# Fitting a minibinder to an AhpC/TSA family protein

The site on this AhpC/TSA family protein from Bacteroidales posed a problem of mixed chemistry. Its helices presented aromatic and aliphatic side chains beside acids and arginines, while nearby strands offered isoleucines and exposed amides. A binder had to cover the nonpolar patches without leaving buried polar groups unpaired.

Target sequence: MKTLPFIASAVALLSACTGAQTDNNYYVKANVGPELNGKTAYLYDIDRDANIDSALVTDSTVIFNAPMTESYNGTASVILRIDDNNIANFFLEADSITITEGIAKGGQLNRRIDDYWTEHIATNEEYMELPDSLKKEKYNYYAAKSDSLDKAFFEANLDNAIGVQEILRDKRPCSLAEIDSLTGVYPILNGNARLEKMRKAFKLEEETSVGKMFKDFEVTYNDSTFRLSDVVGKGKYVLVDFWASWCGPCIRQTAVIKDLYKQYADKGLEVIGVAVWDEPEATIEAVKRHELPWRNIINAQHIPSDTYGFQGIPCIILFGPDGTILSRDQQDESLRNDVANAINGK

Starting minibinder, 91 residues: MLFFAYKLFEYIMDDAELYFENFPGSSPEAQRNYFVRQFVIRMAYLLGVDKEEIRRKLEEKMSRRHFPGNPHSDFETLLEVMEEVFHELIE

Predicted complex (target, then binder):
Amino acid sequence: MKTLPFIASAVALLSACTGAQTDNNYYVKANVGPELNGKTAYLYDIDRDANIDSALVTDSTVIFNAPMTESYNGTASVILRIDDNNIANFFLEADSITITEGIAKGGQLNRRIDDYWTEHIATNEEYMELPDSLKKEKYNYYAAKSDSLDKAFFEANLDNAIGVQEILRDKRPCSLAEIDSLTGVYPILNGNARLEKMRKAFKLEEETSVGKMFKDFEVTYNDSTFRLSDVVGKGKYVLVDFWASWCGPCIRQTAVIKDLYKQYADKGLEVIGVAVWDEPEATIEAVKRHELPWRNIINAQHIPSDTYGFQGIPCIILFGPDGTILSRDQQDESLRNDVANAINGK
Amino acid sequence: MLFFAYKLFEYIMDDAELYFENFPGSSPEAQRNYFVRQFVIRMAYLLGVDKEEIRRKLEEKMSRRHFPGNPHSDFETLLEVMEEVFHELIE
């Protein structure tokens, strides 16, 4: 379970606003209904992973009015949250924004989203109004028009929160080379916090690539401490499964790993599960339910991903007897082949 | 079939996945309610179809699916239902 840090008090911010009004304030008004009266609403900044404001719901409404701070060029991607309810996901800036039925209107960025949708809908209507005999002929023209709208939208928003979201949603760099290519085409993206976070993760991945020596890490749970060096580099092959109880693909890979464990345990293969981003009790129950026959390290959370740079799970790494990384990020047949080659190829 | 409606539908689905990845702290039921609301509003805007019709179709298909309370499994099932509704609305 992720605990959200609390950065600011609405009371303190409201006091500052009434004393000295500035043009750098956001004003957000949301109609949220009478059932939420008396509850505290939060503005959660997605990129900061933190609440940046709070206010009380009164008369079916909540209002936020505070200085725009710690933002990406004066803009942010935010969620309006009340209790366990996410009310709206929108772009925050120093402007007047109104939220009705979970949809934000107002501010330049939220209008750009509406315009982007309107242009695509208009393009689609033009194509669909063509006689059927022309649709095949005109397909590539309208496809190119649609692609041009997407390119123009991205390029117009590189310096604000829309651009950050588009990088994550659409551009999705999967390597240092792709990040470097993206920033080479769009130099304004240099120093973008999301790209730098991804860059750091890919660097860690590269430092722990096949052929590199393992990096140690330490996990403590219920006064028991596990270090990866307790098992890796001790003369055995060690297959480490970074997983979580909520991860369907991870669970599917346990069948593959069970076969490998049965086949190679007497040939020097040790298997260790390491639970990441998971609740300890859920992990323990999943180990029992799925009948995992190997040791599982509970509550590792972000420690392994901060060491090995993986940004998703399952992540499965094979360590050789001397601690050299022999395979990583393989599944199914590729995993079977890598383990077989490592153990039988000697 | 609305060729370019697929692009905006993909936007809706990608946005839902991005949101799910960045804010997993809500209960599965609360997340499901939020995604349903967003889908209904955005699809009504995209297709020019009444919000209540979209909601009815979505709720009907959801009633035939199992939501056991596992966040990732429930989300995957919801995405499948949303895709089914989209295809029915454009045909």

Every structure and every verdict on binding came from computation, with nothing measured.

Initially, binder helix 1 ran past target Y127, W117 and R169, and helix 2 reached target N86 and I103. Each design applied substitutions to the incumbent, the best binder up to that point.

## 1. Positions 11 and 72

Y11->K/H72->Y left predicted binding about the same, and the starting design stayed. Binder Y11 had rested against target Y116, E166 and R169; lysine gave up that packing and put a positive charge near R169, which lost its salt bridge to binder D14. Binder Y72 kept the histidine's contact with target W246 and added W277. The two effects may have offset each other.

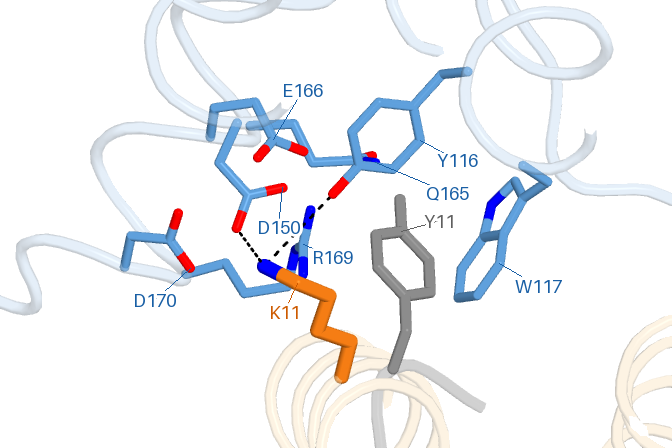
Y11->K near target Y116, E166 and R169, with the old side chain gray, the new one orange and target residues blue. Each close-up shows one of several predicted models, with close polar atoms joined by dashes; the text goes by what most predictions agree on, which may be fewer bonds.

## 2. Position 2

With L2->N, the modelled interface improved. Leucine, in the binder's N-terminal loop, had only grazed target N124 and M128, whereas asparagine hydrogen-bonded to N124. An underused hydrophobic group had become an amide with a partner, which probably explained the gain. This design became the incumbent.

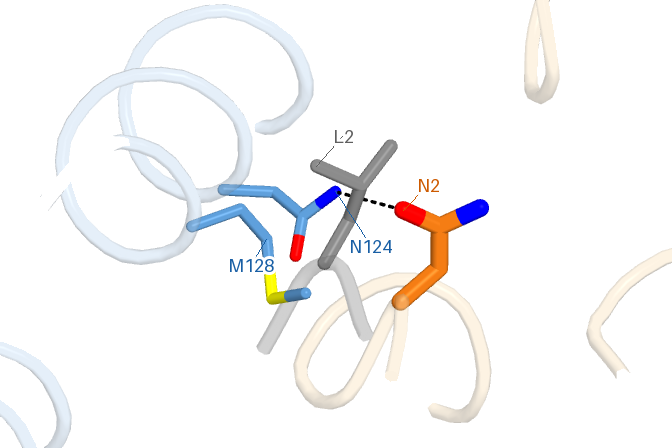
L2->N beside target N124 and M128.

## 3. Position 30

A30->P brought a predicted loss and was dropped. Alanine in binder helix 2 had sat against target D84, but proline only brushed D84 and N85. Proline restricts the backbone and lacks an amide hydrogen, so it may have disturbed the helix's fit against this target loop.

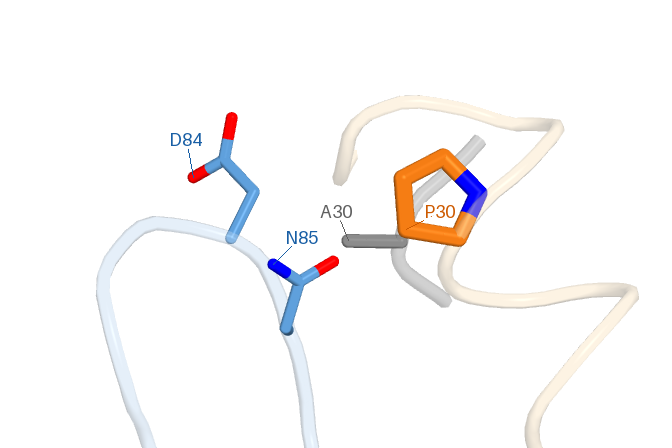
A30->P beside target D84 and N85.

## 4. Positions 23 and 37

The F23->S/R37->I design was predicted to bind far worse and was discarded. In the incumbent, binder loop residue F23 covered target I79 and N86, and R37 of binder helix 2 hydrogen-bonded to the N86 backbone. The variant could not be placed reliably, so its contacts were unknown. Serine lacks the ring's surface and the isoleucine side chain cannot donate a hydrogen bond; either could have mattered.

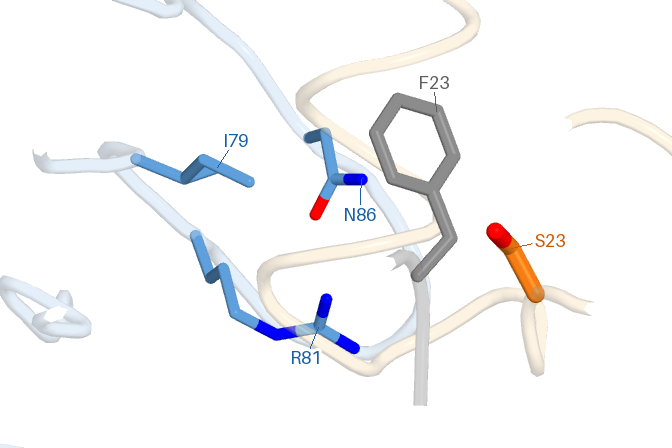
F23->S near target I79, R81 and N86, with the variant laid onto the earlier pose.

## 5. Positions 2 and 22

The predicted effect of N2->S/N22->V was negative, and the incumbent stood. Binder S2 preserved the hydrogen bond to target N124 and added contact with M128. In helix 1, binder V22 settled against target I46, where asparagine had skimmed Y44, I46 and R194. These local contacts did not explain the loss. The cost may have lain nearby, where binder F23 left target I79 and binder S26 lost a hydrogen bond to target R81.

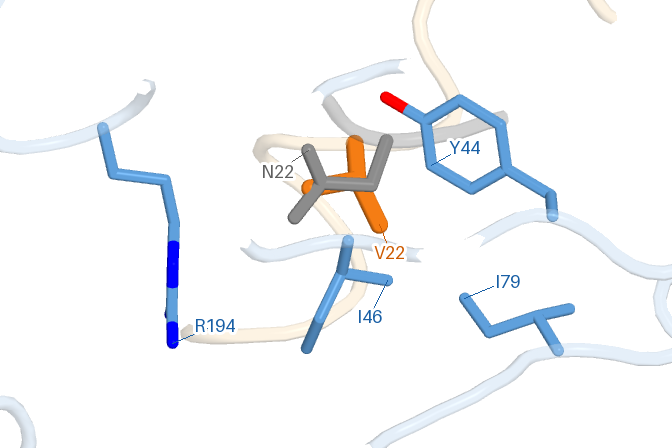
N22->V among target Y44, I46, I79 and R194.

## 6. Positions 19 and 46

Y19->L/L46->A produced a predicted gain, and both substitutions joined N2 in the new incumbent. In helix 1, binder Y19 had contacted target I46 and N89 and hydrogen-bonded to Q165; leucine retained only N89. In helix 2, alanine gave up the contact between binder L46 and target W117.

Elsewhere, binder K7 gained packing against target D150, and binder Y34 against target I87. Smaller side chains may have let the helices seat more closely, although neither substitution could be credited alone.

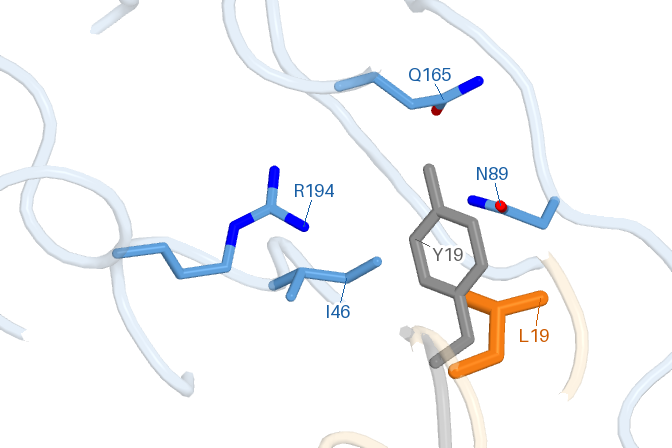
Y19->L among target I46, N89 and Q165.

## 7. Position 22

N22->W was predicted to diminish binding and was not kept. Tryptophan maintained the asparagine's contact with target I46 and also reached R194, but binder I41 parted from target I103. Accommodating the bulky indole on helix 1 may have loosened the fit of helix 2.

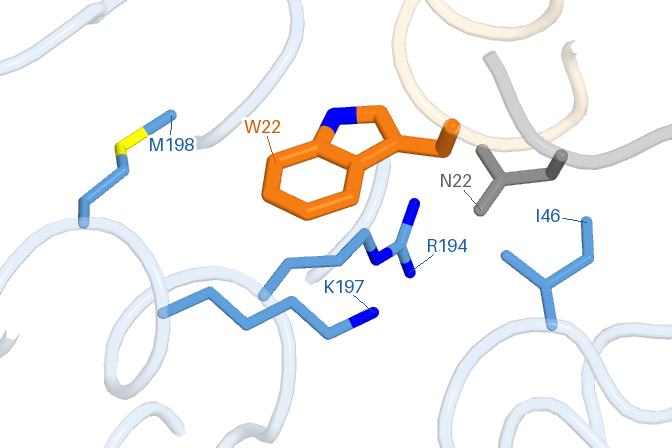
N22->W near target I46, R194, K197 and M198.

## 8. Positions 22 and 37

A large predicted loss followed N22->E/R37->I, leaving the incumbent in place. Binder N22 had touched target I46, and binder R37 had bonded to the backbone of target N86; no trustworthy arrangement emerged for the variant. Design 4 shared both R37->I and this result, which suggested that the arginine anchored helix 2. A penalty from the new glutamate could not be excluded.

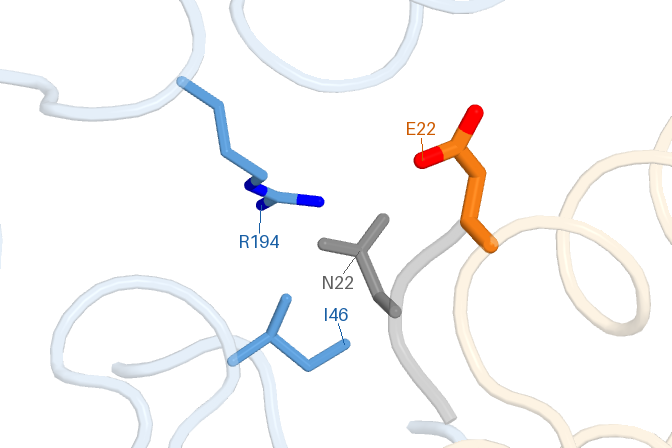
N22->E near target I46 and R194, with the variant superimposed on the earlier pose.

## 9. Positions 4 and 34

The modelled interface deteriorated with F4->L/Y34->F, and neither was retained. In helix 1, binder F4 had spanned target W117, H120, I121 and N124, but the smaller leucine missed W117. Binder F3 also lost its backbone hydrogen bond to target N124, and binder K7 its packing against target S146 and D150. In helix 2, binder F34 kept the tyrosine's contacts with target N86 and I87 and added A88. The losses clustered around position 4, making it the likelier cause.

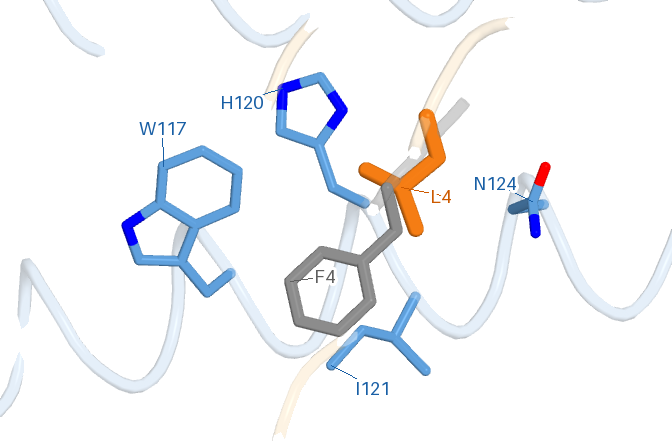
F4->L against target W117, H120, I121 and N124.

## 10. Positions 4 and 11

F4->L/Y11->K had a strongly negative predicted effect and was set aside. This time binder L4 reached target W117 but missed H120. Binder Y11 had lain against target W117 and R169 and hydrogen-bonded to Q165. Lysine instead touched target Y116 and W117 and formed a salt bridge with E166, while sitting near the like-charged R169. That arginine switched its salt bridge from binder D14 to D15. Removing both rings from helix 1 plausibly cost more than the new ion pairs repaid.

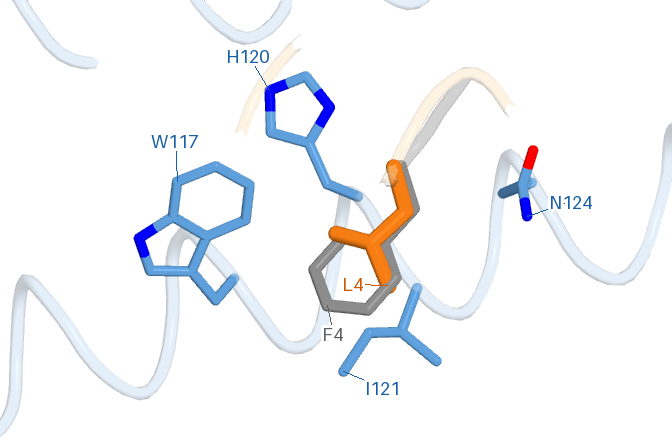
F4->L beside target W117, H120, I121 and N124.

## 11. Position 24

P24->K made no appreciable difference to predicted binding, so proline stayed. In the binder loop, P24 had contacted target Y44 and R81, with a backbone hydrogen bond to R81. Lysine found no lasting partner, but the backbone of binder N22 picked up a bond to target R81, perhaps compensating.

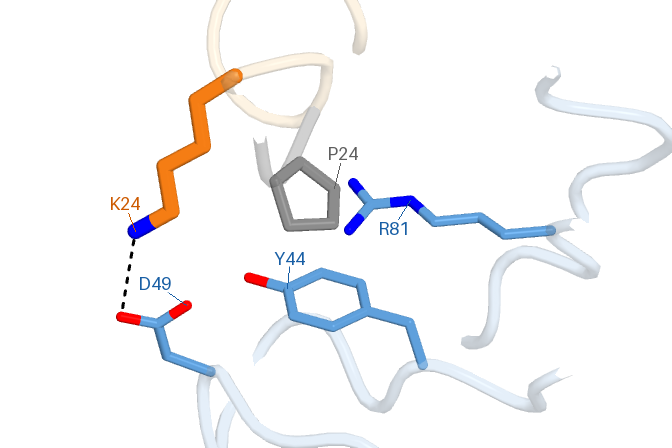
P24->K near target Y44, D49 and R81.

## 12. Positions 14 and 42

Under D14->F/R42->V, the modelled interface deteriorated sharply, and the incumbent remained. Binder D14 in helix 1 had formed a salt bridge with target R169, despite the nearby acid D170. Phenylalanine lay against target L168 and R169 but offered no countercharge. In helix 2, binder R42 had scarcely met target I103, whereas valine contacted target P5. The binder shifted, and its S27 lost a hydrogen bond to target D84. Design 1 had tolerated losing the same salt bridge, so that loss was probably not the whole explanation.

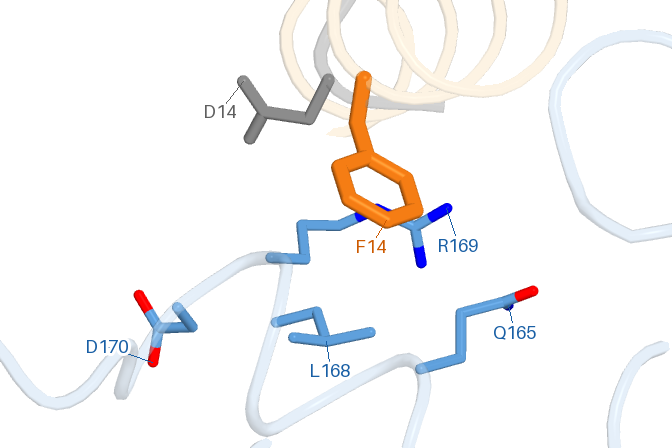
D14->F beside target L168, R169 and D170.

## 13. Positions 4 and 72

The F4->L/H72->Y design was predicted to bind worse and was not adopted. Binder L4 touched target T123 and N124, abandoning the phenylalanine's contacts with W117, H120 and I121, and binder F3 lost its backbone bond to target N124. Binder Y72 again added target W277 to W246. Every design containing F4->L had shown a predicted loss, implicating the missing ring without isolating it.

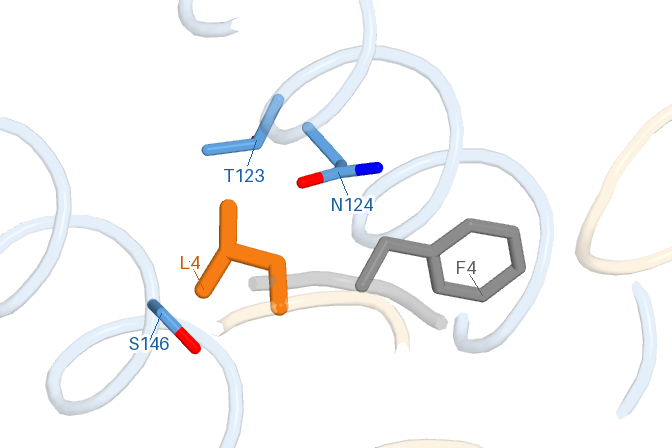
F4->L near target T123, N124 and S146, with the old binder laid onto the new pose.

## 14. Positions 8 and 34

L8->P/Y34->F was predicted to diminish binding greatly and was rejected. Binder P8 touched target W117 as leucine had, and binder F34 again added target A88 to N86 and I87. However, binder M1 lost target Y139, and binder F3 lost target Y142 and its backbone bond to N124. Proline probably distorted helix 1 and displaced its N-terminal end, though it was never tried alone.

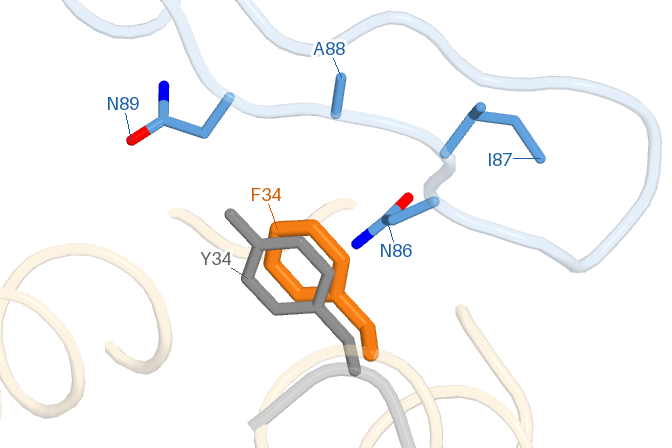
Y34->F beside target N86, I87, A88 and N89.

## The resulting binder

The best overall was design 6, carrying L2->N/Y19->L/L46->A. Its interface was modelled with confidence, and it was predicted to bind far better than the start.

Final sequence: MNFFAYKLFEYIMDDAELLFENFPGSSPEAQRNYFVRQFVIRMAYALGVDKEEIRRKLEEKMSRRHFPGNPHSDFETLLEVMEEVFHELIE

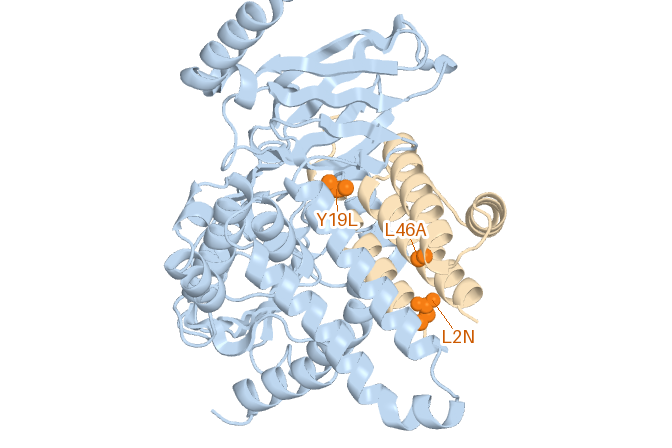
The final complex, with the target pale blue, the binder pale orange and side chains differing from the start as orange spheres.

Against the target's helices, the predictions favored asparagine at binder position 2 to pair with target N124, and an aromatic ring at 4 to span target W117, H120 and I121. The preferred model also matched binder K7 with target D147 and D150, and binder Y11 and D14 with target R169. Against the strands, it used the rings of binder F23 and Y34 and a long hydrogen-bond donor, R37, directed at the backbone of target N86. Smaller side chains at binder positions 19 and 46 were favored as a pair.

The predictions disfavored proline at binder position 30 and tryptophan at 22. Paired substitutions also argued, less directly, against proline at 8, leucine at 4, isoleucine at 37, and hydrophobic replacements at 14 and 42 together. Overall, they favored keeping both binder helices seated over adding contacts at any single position.